# Nanobody design against Fe2+ transport system protein A from Cyanobacteriota

Target sequence: MNALSTVKIGQPQTVVCLQTQDDAILQKLMAFGILPGSNLVLEQRFPSYIIMVGRTRTALDRETAQTIFVESR

Starting nanobody, numbered sequentially along the chain: QVQLQESGGGLVQAGDSLRLSCAASGRTSNIKAMGWFRQAPGKEREFVAASFKKEIYADSVKGRFTISRNNAKNTVYLQMNSLKPEDTAVYYCVAIITLLSTSTGTLFAVVYWGQGTQVTVSS

Structure prediction before any mutation:
């Protein structure tokens, strides 16, 4: 599994784990539908993380994005 | 380690109310949060509501649905009022726990899913 920050832009990914116990981060990720098993694509990492989840683009701050670990599809 | 049993689904008419229940068993002392997702035919699974320290809701259900807990029964409820045909879906209970990874020494979230309960809202 790889940190989201290290993956190829445009490469389909599946979330394998979330490395956090912070309630605020978990609430945010859950509301965006980002949980183990979710499919996503990294579209931008600078100046902020933009990911595609389903048909929705979501902007994540660095702290939140750093908790997401994925595996290529 | 956590088993989830949903109940309360069924067929109702638009405007009706329905209450879903999800009972957790197993290692329930580790549960950080419980909540609900739903999936309609041909659509992606979507967030509905969750109970952390506070309650959060998807915009599409805010003001109509209420999540609550009974601590003595380790049970979460979803009260669904003013139901619409677009609320038709399989509703899944979820539980979130955090675990320590023995390989990395870090904390990570684990999600348990129930098997789902069908809610059908006819017009």
């Amino acid at each position: 599994m790889n940190a989201l920050s290290t993956v190829k832009i445009g490469q389909p990914q599946t979330v394998v784990c979330l490395q956090t116990q912070d309630d605020a981060i978990l609430q945010k990720l859950m509301a965006f539908g980002i949980l183990p098993g979710s499919n996503l694509v990294l579209e931008q990492r600078f100046p902020s993380y933009i990911i595609m989840v389903g048909r929705t683009r979501t902007a994540l701050d660095r702290e939140t994005a750093q908790t997401i670990f994925v595996e290529s599809r | 380690q956590v088993q989830l049993q949903e109940s309360g689904g069924g067929l109702v008419q638009a405007g009706d109310s329905l209450r879903l229940s999800c009972a957790a068993s197993g290692r329930t002392s580790n549960i950080k949060a419980m909540g609900w997702f739903r999936q309609a035919p041909g659509k992606e699974r979507e967030f509905v509501a969750a109970s952390f320290k506070k309650e959060i809701y998807a915009d599409s259900v805010k003001g109509r649905f209420t999540i609550s807990r009974n601590n003595a029964k380790n049970t979460v409820y979803l009260q669904m009022n003013s139901l619409k045909p677009e609320d038709t879906a399989v509703y899944y209970c979820v539980a979130i726990i955090t675990l320590l990874s023995t390989s990395t020494g870090t904390l990570f979230a684990v999600v348990y899913w129930g098997q789902g309960t069908q809610v059908t809202v006819s017009s």

All structures and binding effects here are plausible estimates from structure prediction, and none has been measured.

## The CDR3 loop

Trial 1 makes the change V94F in the binder's CDR3, where valine only grazes target M30. Predicted binding is about the same, so the starting design remains the baseline. The ring reaches target M30 and L35, but binder F37 and A50 lose M30, which suggests that packing is redistributed with little net gain.

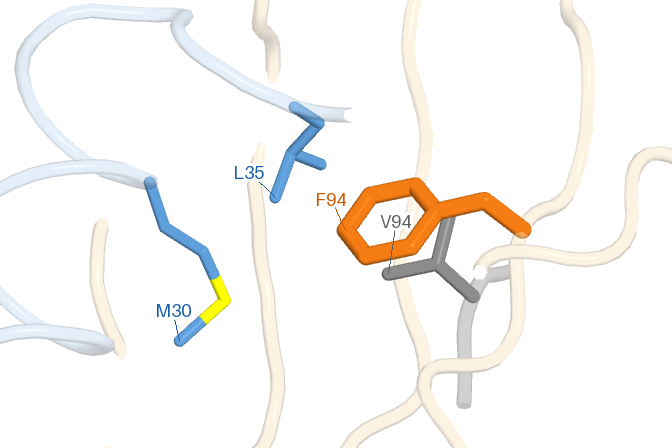
V94F beside target M30 and L35, with the old side chain gray, the new one orange and target residues blue. The close-ups each come from a single predicted structure, whose polar contacts are dashed; the discussion ignores those that don't recur across predictions.

Trial 2, V111R, replaces a valine resting on target L35 and P36. The modelled interaction gets much weaker, and the change is dropped. No reliable complex emerges, probably because a long, charged side chain suits this nonpolar patch poorly.

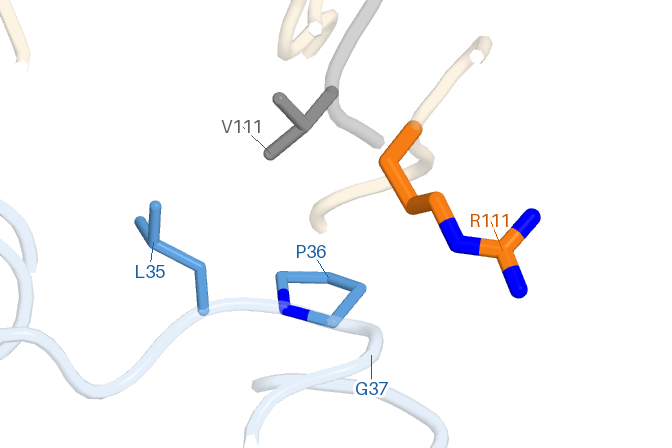
V111R with target L35, P36 and G37.

Trial 3 is A109V, at an alanine whose backbone hydrogen-bonds to that of target L18. Predicted binding is stronger, and this design becomes the baseline. Valine keeps the bond and adds side-chain contact with L18. Its branched shape favors an extended backbone, which may suit pairing with the target strand.

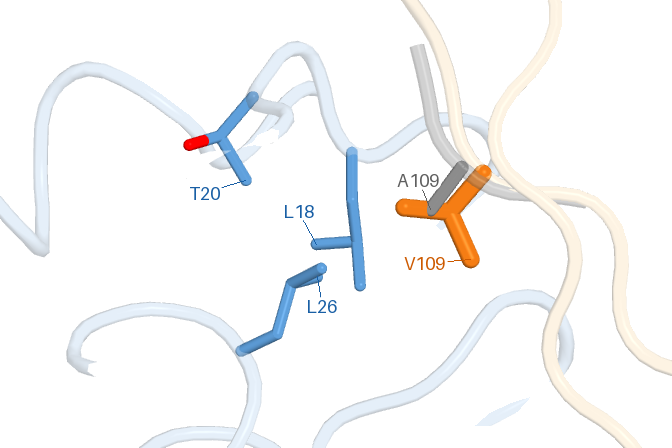
A109V with target L18, T20 and L26.

## CDR1 and CDR2 along the target helix

Trial 4 tests I56W in CDR2, where isoleucine lies against target Q27. The modelled interaction weakens, so isoleucine stays. Tryptophan keeps the contact and hydrogen-bonds to Q27, while binder K32 loses its packing with target Q21. The bulky ring may shift the binder enough to outweigh the new bond.

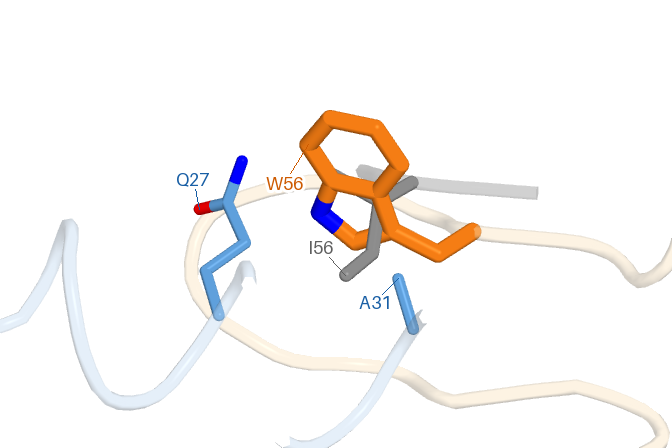
I56W with target Q27 and A31.

Trial 5 introduces G35F at a CDR1 glycine that just brushes target M30. Predicted binding is far weaker, and the baseline stands. The binder finds no dependable placement, plausibly because the ring fills space that M30 needs.

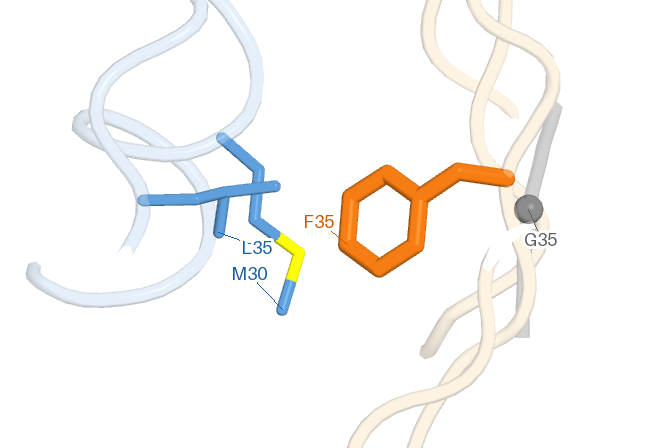
G35F with target M30 and L35.

In trial 6, K32I replaces a CDR1 lysine that forms a salt bridge with target D23, hydrogen-bonds to the backbone of Q21, and lies against Q21 and L26. The modelled interaction gets weaker, and lysine is retained. Isoleucine makes only faint contact with target L26, and the loss of the polar bonds is the likely cost.

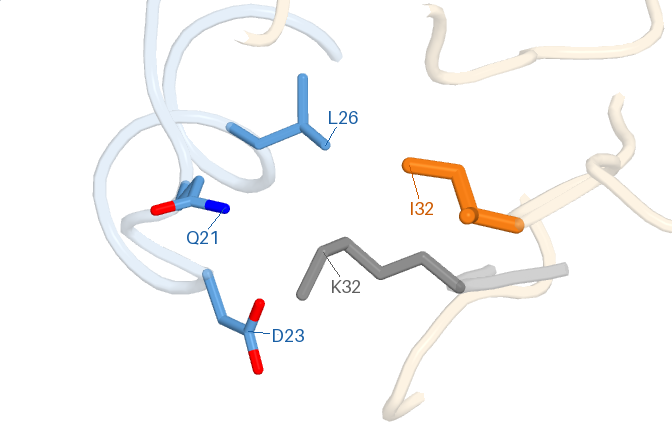
K32I with target Q21, D23 and L26.

Trial 7, A50I, enlarges a CDR2 alanine in contact with target M30. Predicted binding weakens, leaving the baseline in place. Isoleucine still meets M30, but binder F37 no longer does, and binder K32 loses its hold on target Q21. The added bulk seems to displace neighboring contacts.

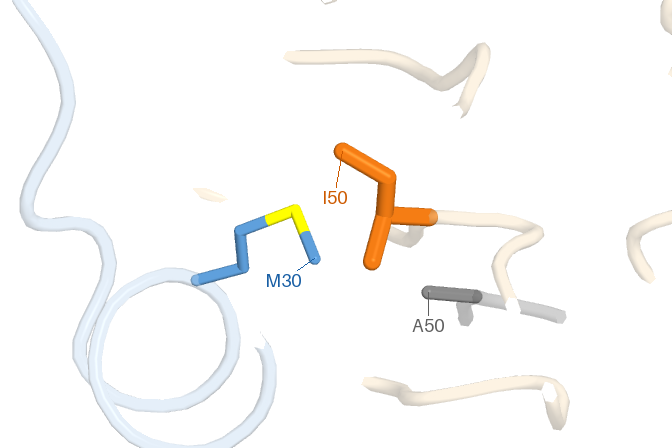
A50I with target M30.

## The target segment from C17 to D23

Trial 8 makes F108L in CDR3, where phenylalanine skims target C17, L18 and Q19. The modelled interaction is weaker, and the change is set aside. Leucine only grazes L18, and binder K32 loses its hydrogen bond and packing with target Q21. The local contacts do not explain that distant effect.

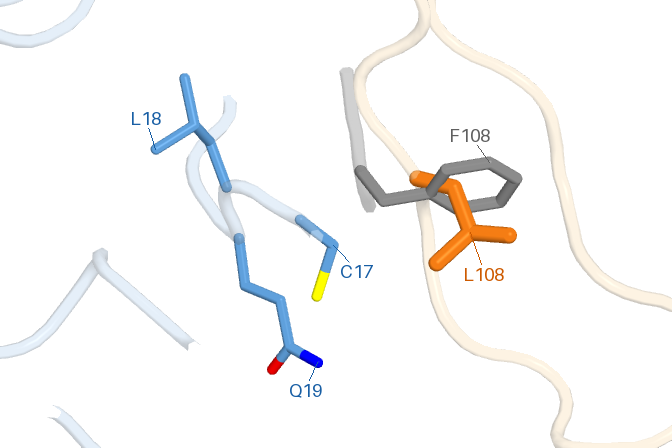
F108L with target C17, L18 and Q19.

Trial 9, K32N, returns to the lysine that engages target Q21, D23 and L26. Predicted binding is much weaker, so lysine stays again. No trustworthy complex is obtained. Asparagine is polar but short and neutral, so both substitutions here point to a need for lysine's reach and charge.

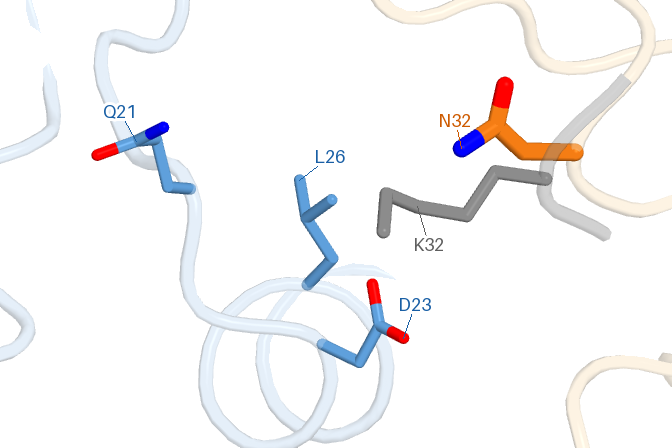
K32N with target Q21, D23 and L26.

Trial 10 tests F108R, replacing the ring that skims target C17, L18 and Q19. The modelled interaction gets stronger, making this the baseline. Arginine settles against target C17, and binder V109 now reaches target L26. A long side chain with a polar end may suit this lightly contacted position.

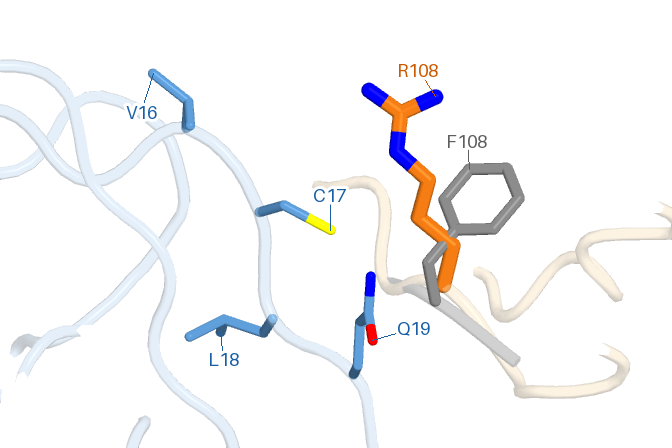
F108R with target V16, C17, L18 and Q19.

Trial 11 is V109L, at the valine that contacts target L18 and L26 and pairs with the L18 backbone. Predicted binding weakens sharply, and valine is kept. Leucine retains both side-chain contacts but loses the backbone hydrogen bond. Its extra length probably pushes the strands apart, a cost that a new salt bridge from binder K53 to target D23 does not offset.

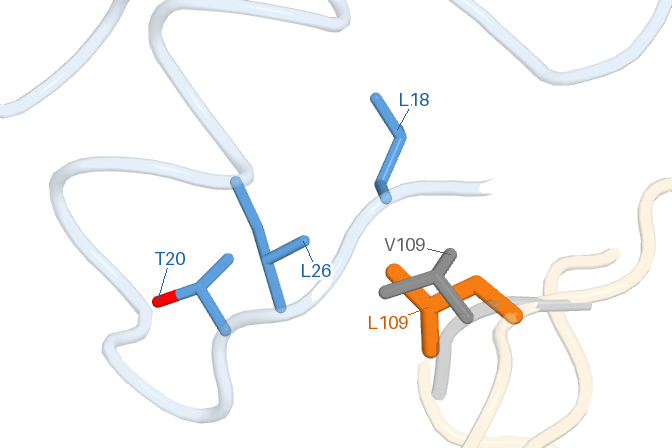
V109L with target L18, T20 and L26.

Trial 12 introduces L107Y in CDR3, where leucine rests on target Q21. The modelled interaction becomes much stronger, and the design is adopted as the baseline. Tyrosine keeps the Q21 contact and restores a backbone hydrogen bond to target T20 that the starting design had. The flat ring may lie along the glutamine in a way that steadies the backbone pairing.

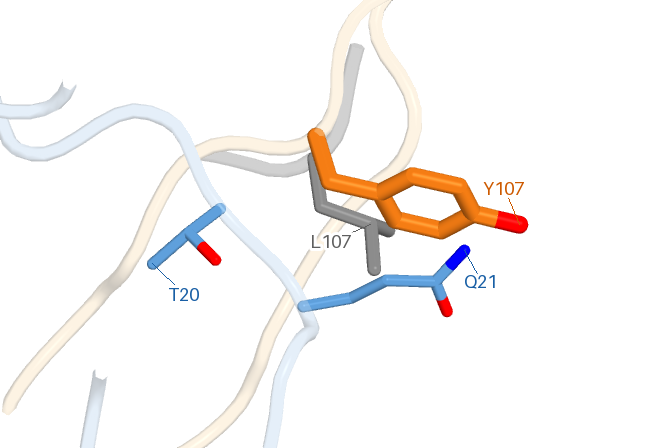
L107Y with target T20 and Q21.

## The helix face and its flanks

Trial 13 combines F52L/I56F in CDR2, where F52 contacts target L26, Q27 and M30, and I56 contacts Q27. Predicted binding is stronger, and both changes enter the baseline. Binder L52 lies against target D23 and Q27, binder F56 spans target Q27, M30 and A31, and binder K53 gains contact with target D23. Moving the ring may cover the helix better, although this trial cannot separate the two changes.

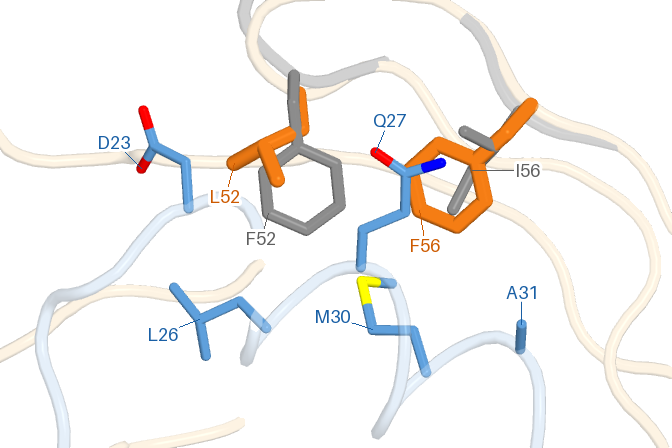
F52L/I56F with target D23, L26, Q27, M30 and A31.

Trial 14, T98L, alters a CDR3 threonine touching target Q21. The modelled interaction is essentially unchanged, and the baseline holds. Leucine keeps that contact, and binder L52 and I96 reach target L26, but binder K32 loses Q21 and L26. The gains and losses appear to cancel.

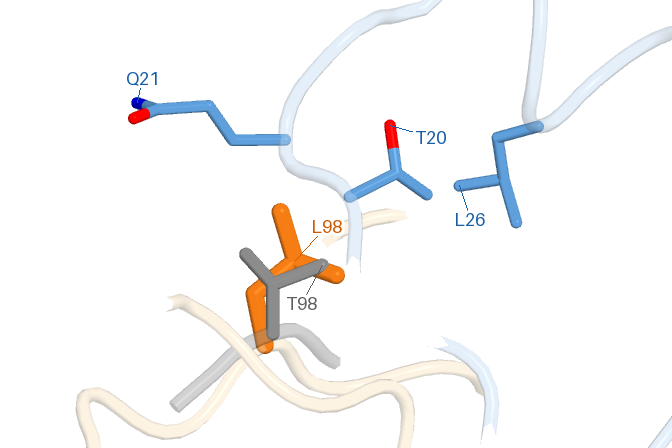
T98L with target T20, Q21 and L26.

Trial 15 pairs K53R/R108Y. Binder K53 forms a salt bridge with target D23, while binder R108 now only skims target C17 through T20. Predicted binding stays level, and neither change is kept. Arginine preserves the bridge and tyrosine skims the same stretch, so each seems to fill its predecessor's role, though binder V109 loses target L26.

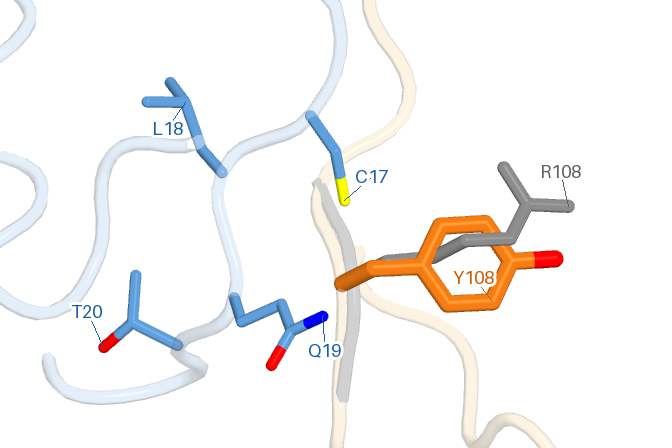
R108Y with target C17, L18, Q19 and T20.

Trial 16 makes F56L, replacing the ring that spans target Q27, M30 and A31. The modelled interaction gets weaker, so phenylalanine remains. Leucine reaches only Q27, suggesting that coverage of M30 and A31 matters. Since tryptophan was unfavorable here, albeit beside binder F52, a single ring may be the best-fitting size.

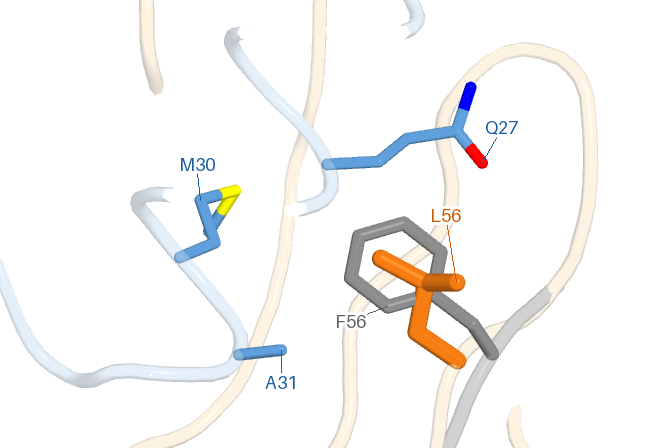
F56L with target Q27, M30 and A31.

Trial 17 tests R108Y alone, at the arginine lightly touching target C17 through T20. Predicted binding hardly moves, and the baseline keeps arginine. Tyrosine makes the same faint contacts, and binder V109 again loses target L26. Positive charge thus seems dispensable here, while length and a polar tip may be the useful shared features.

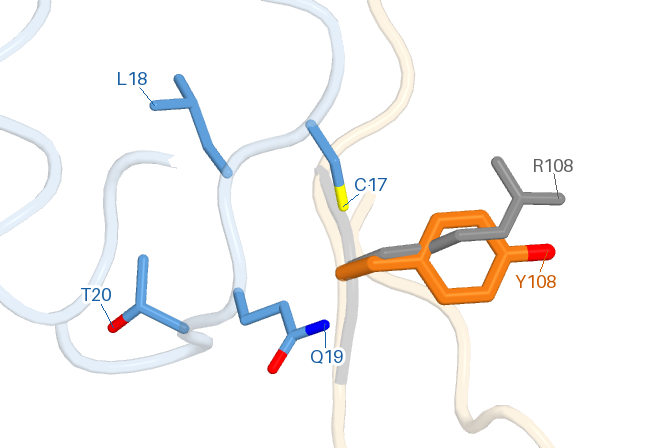
R108Y with target C17, L18, Q19 and T20.

Trial 18, V111W, revisits the valine on target L35 and P36. The modelled interaction weakens, and the change is discarded. Tryptophan keeps those contacts and adds target M30, while binder T106 hydrogen-bonds to target Q19. These gains do not explain the outcome, but together with the arginine result it suggests that large side chains fit poorly here.

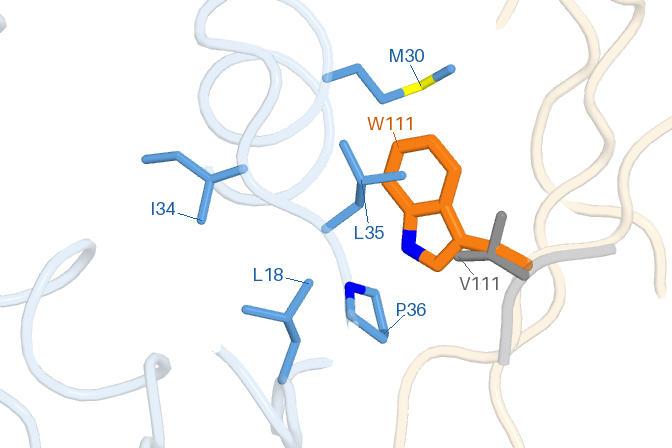
V111W with target L18, M30, I34, L35 and P36.

## The complete interface

The best design overall comes from trial 13 and carries F52L/I56F/L107Y/F108R/A109V. Its predicted binding is far stronger than that of the starting nanobody, and its interface is modelled with confidence.

Final sequence: QVQLQESGGGLVQAGDSLRLSCAASGRTSNIKAMGWFRQAPGKEREFVAASLKKEFYADSVKGRFTISRNNAKNTVYLQMNSLKPEDTAVYYCVAIITLLSTSTGTYRVVVYWGQGTQVTVSS

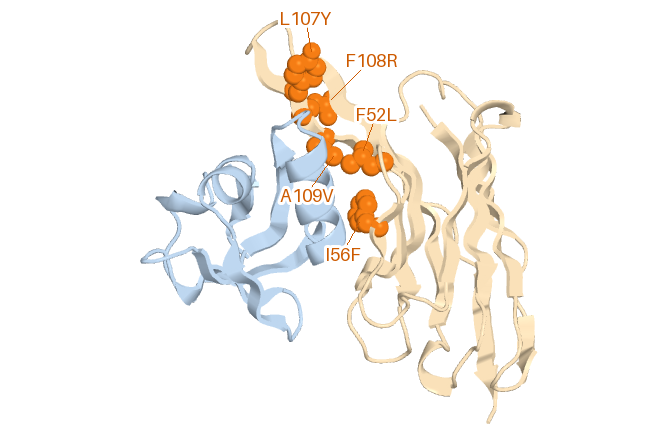
The whole final complex, with the target pale blue, the binder pale orange and side chains that differ from the start as orange spheres.

The predictions favor a CDR3 that pairs with the target backbone, through binder 107 at target T20 and binder 109 at target L18. Tyrosine suits 107, and 109 prefers valine to either alanine or leucine. Between them, position 108 does best with a long, polar-tipped arginine or tyrosine.

Along the target helix, the predictions favor lysine at binder 32, reaching target D23 and the Q21 backbone, with a second positive residue at binder 53 also facing D23. Phenylalanine at binder 56, alongside leucine at 52, covers target Q27, M30 and A31.

Target M30, L35 and P36 form a nonpolar patch met by binder F37, F47, A50, I96, V111 and W113. Here the predictions favor keeping glycine at binder 35, alanine at 50 and valine at 111. The changes to avoid are added bulk at these positions, a charged side chain at 111, and those that cost the backbone pairing or the salt bridge from binder K32.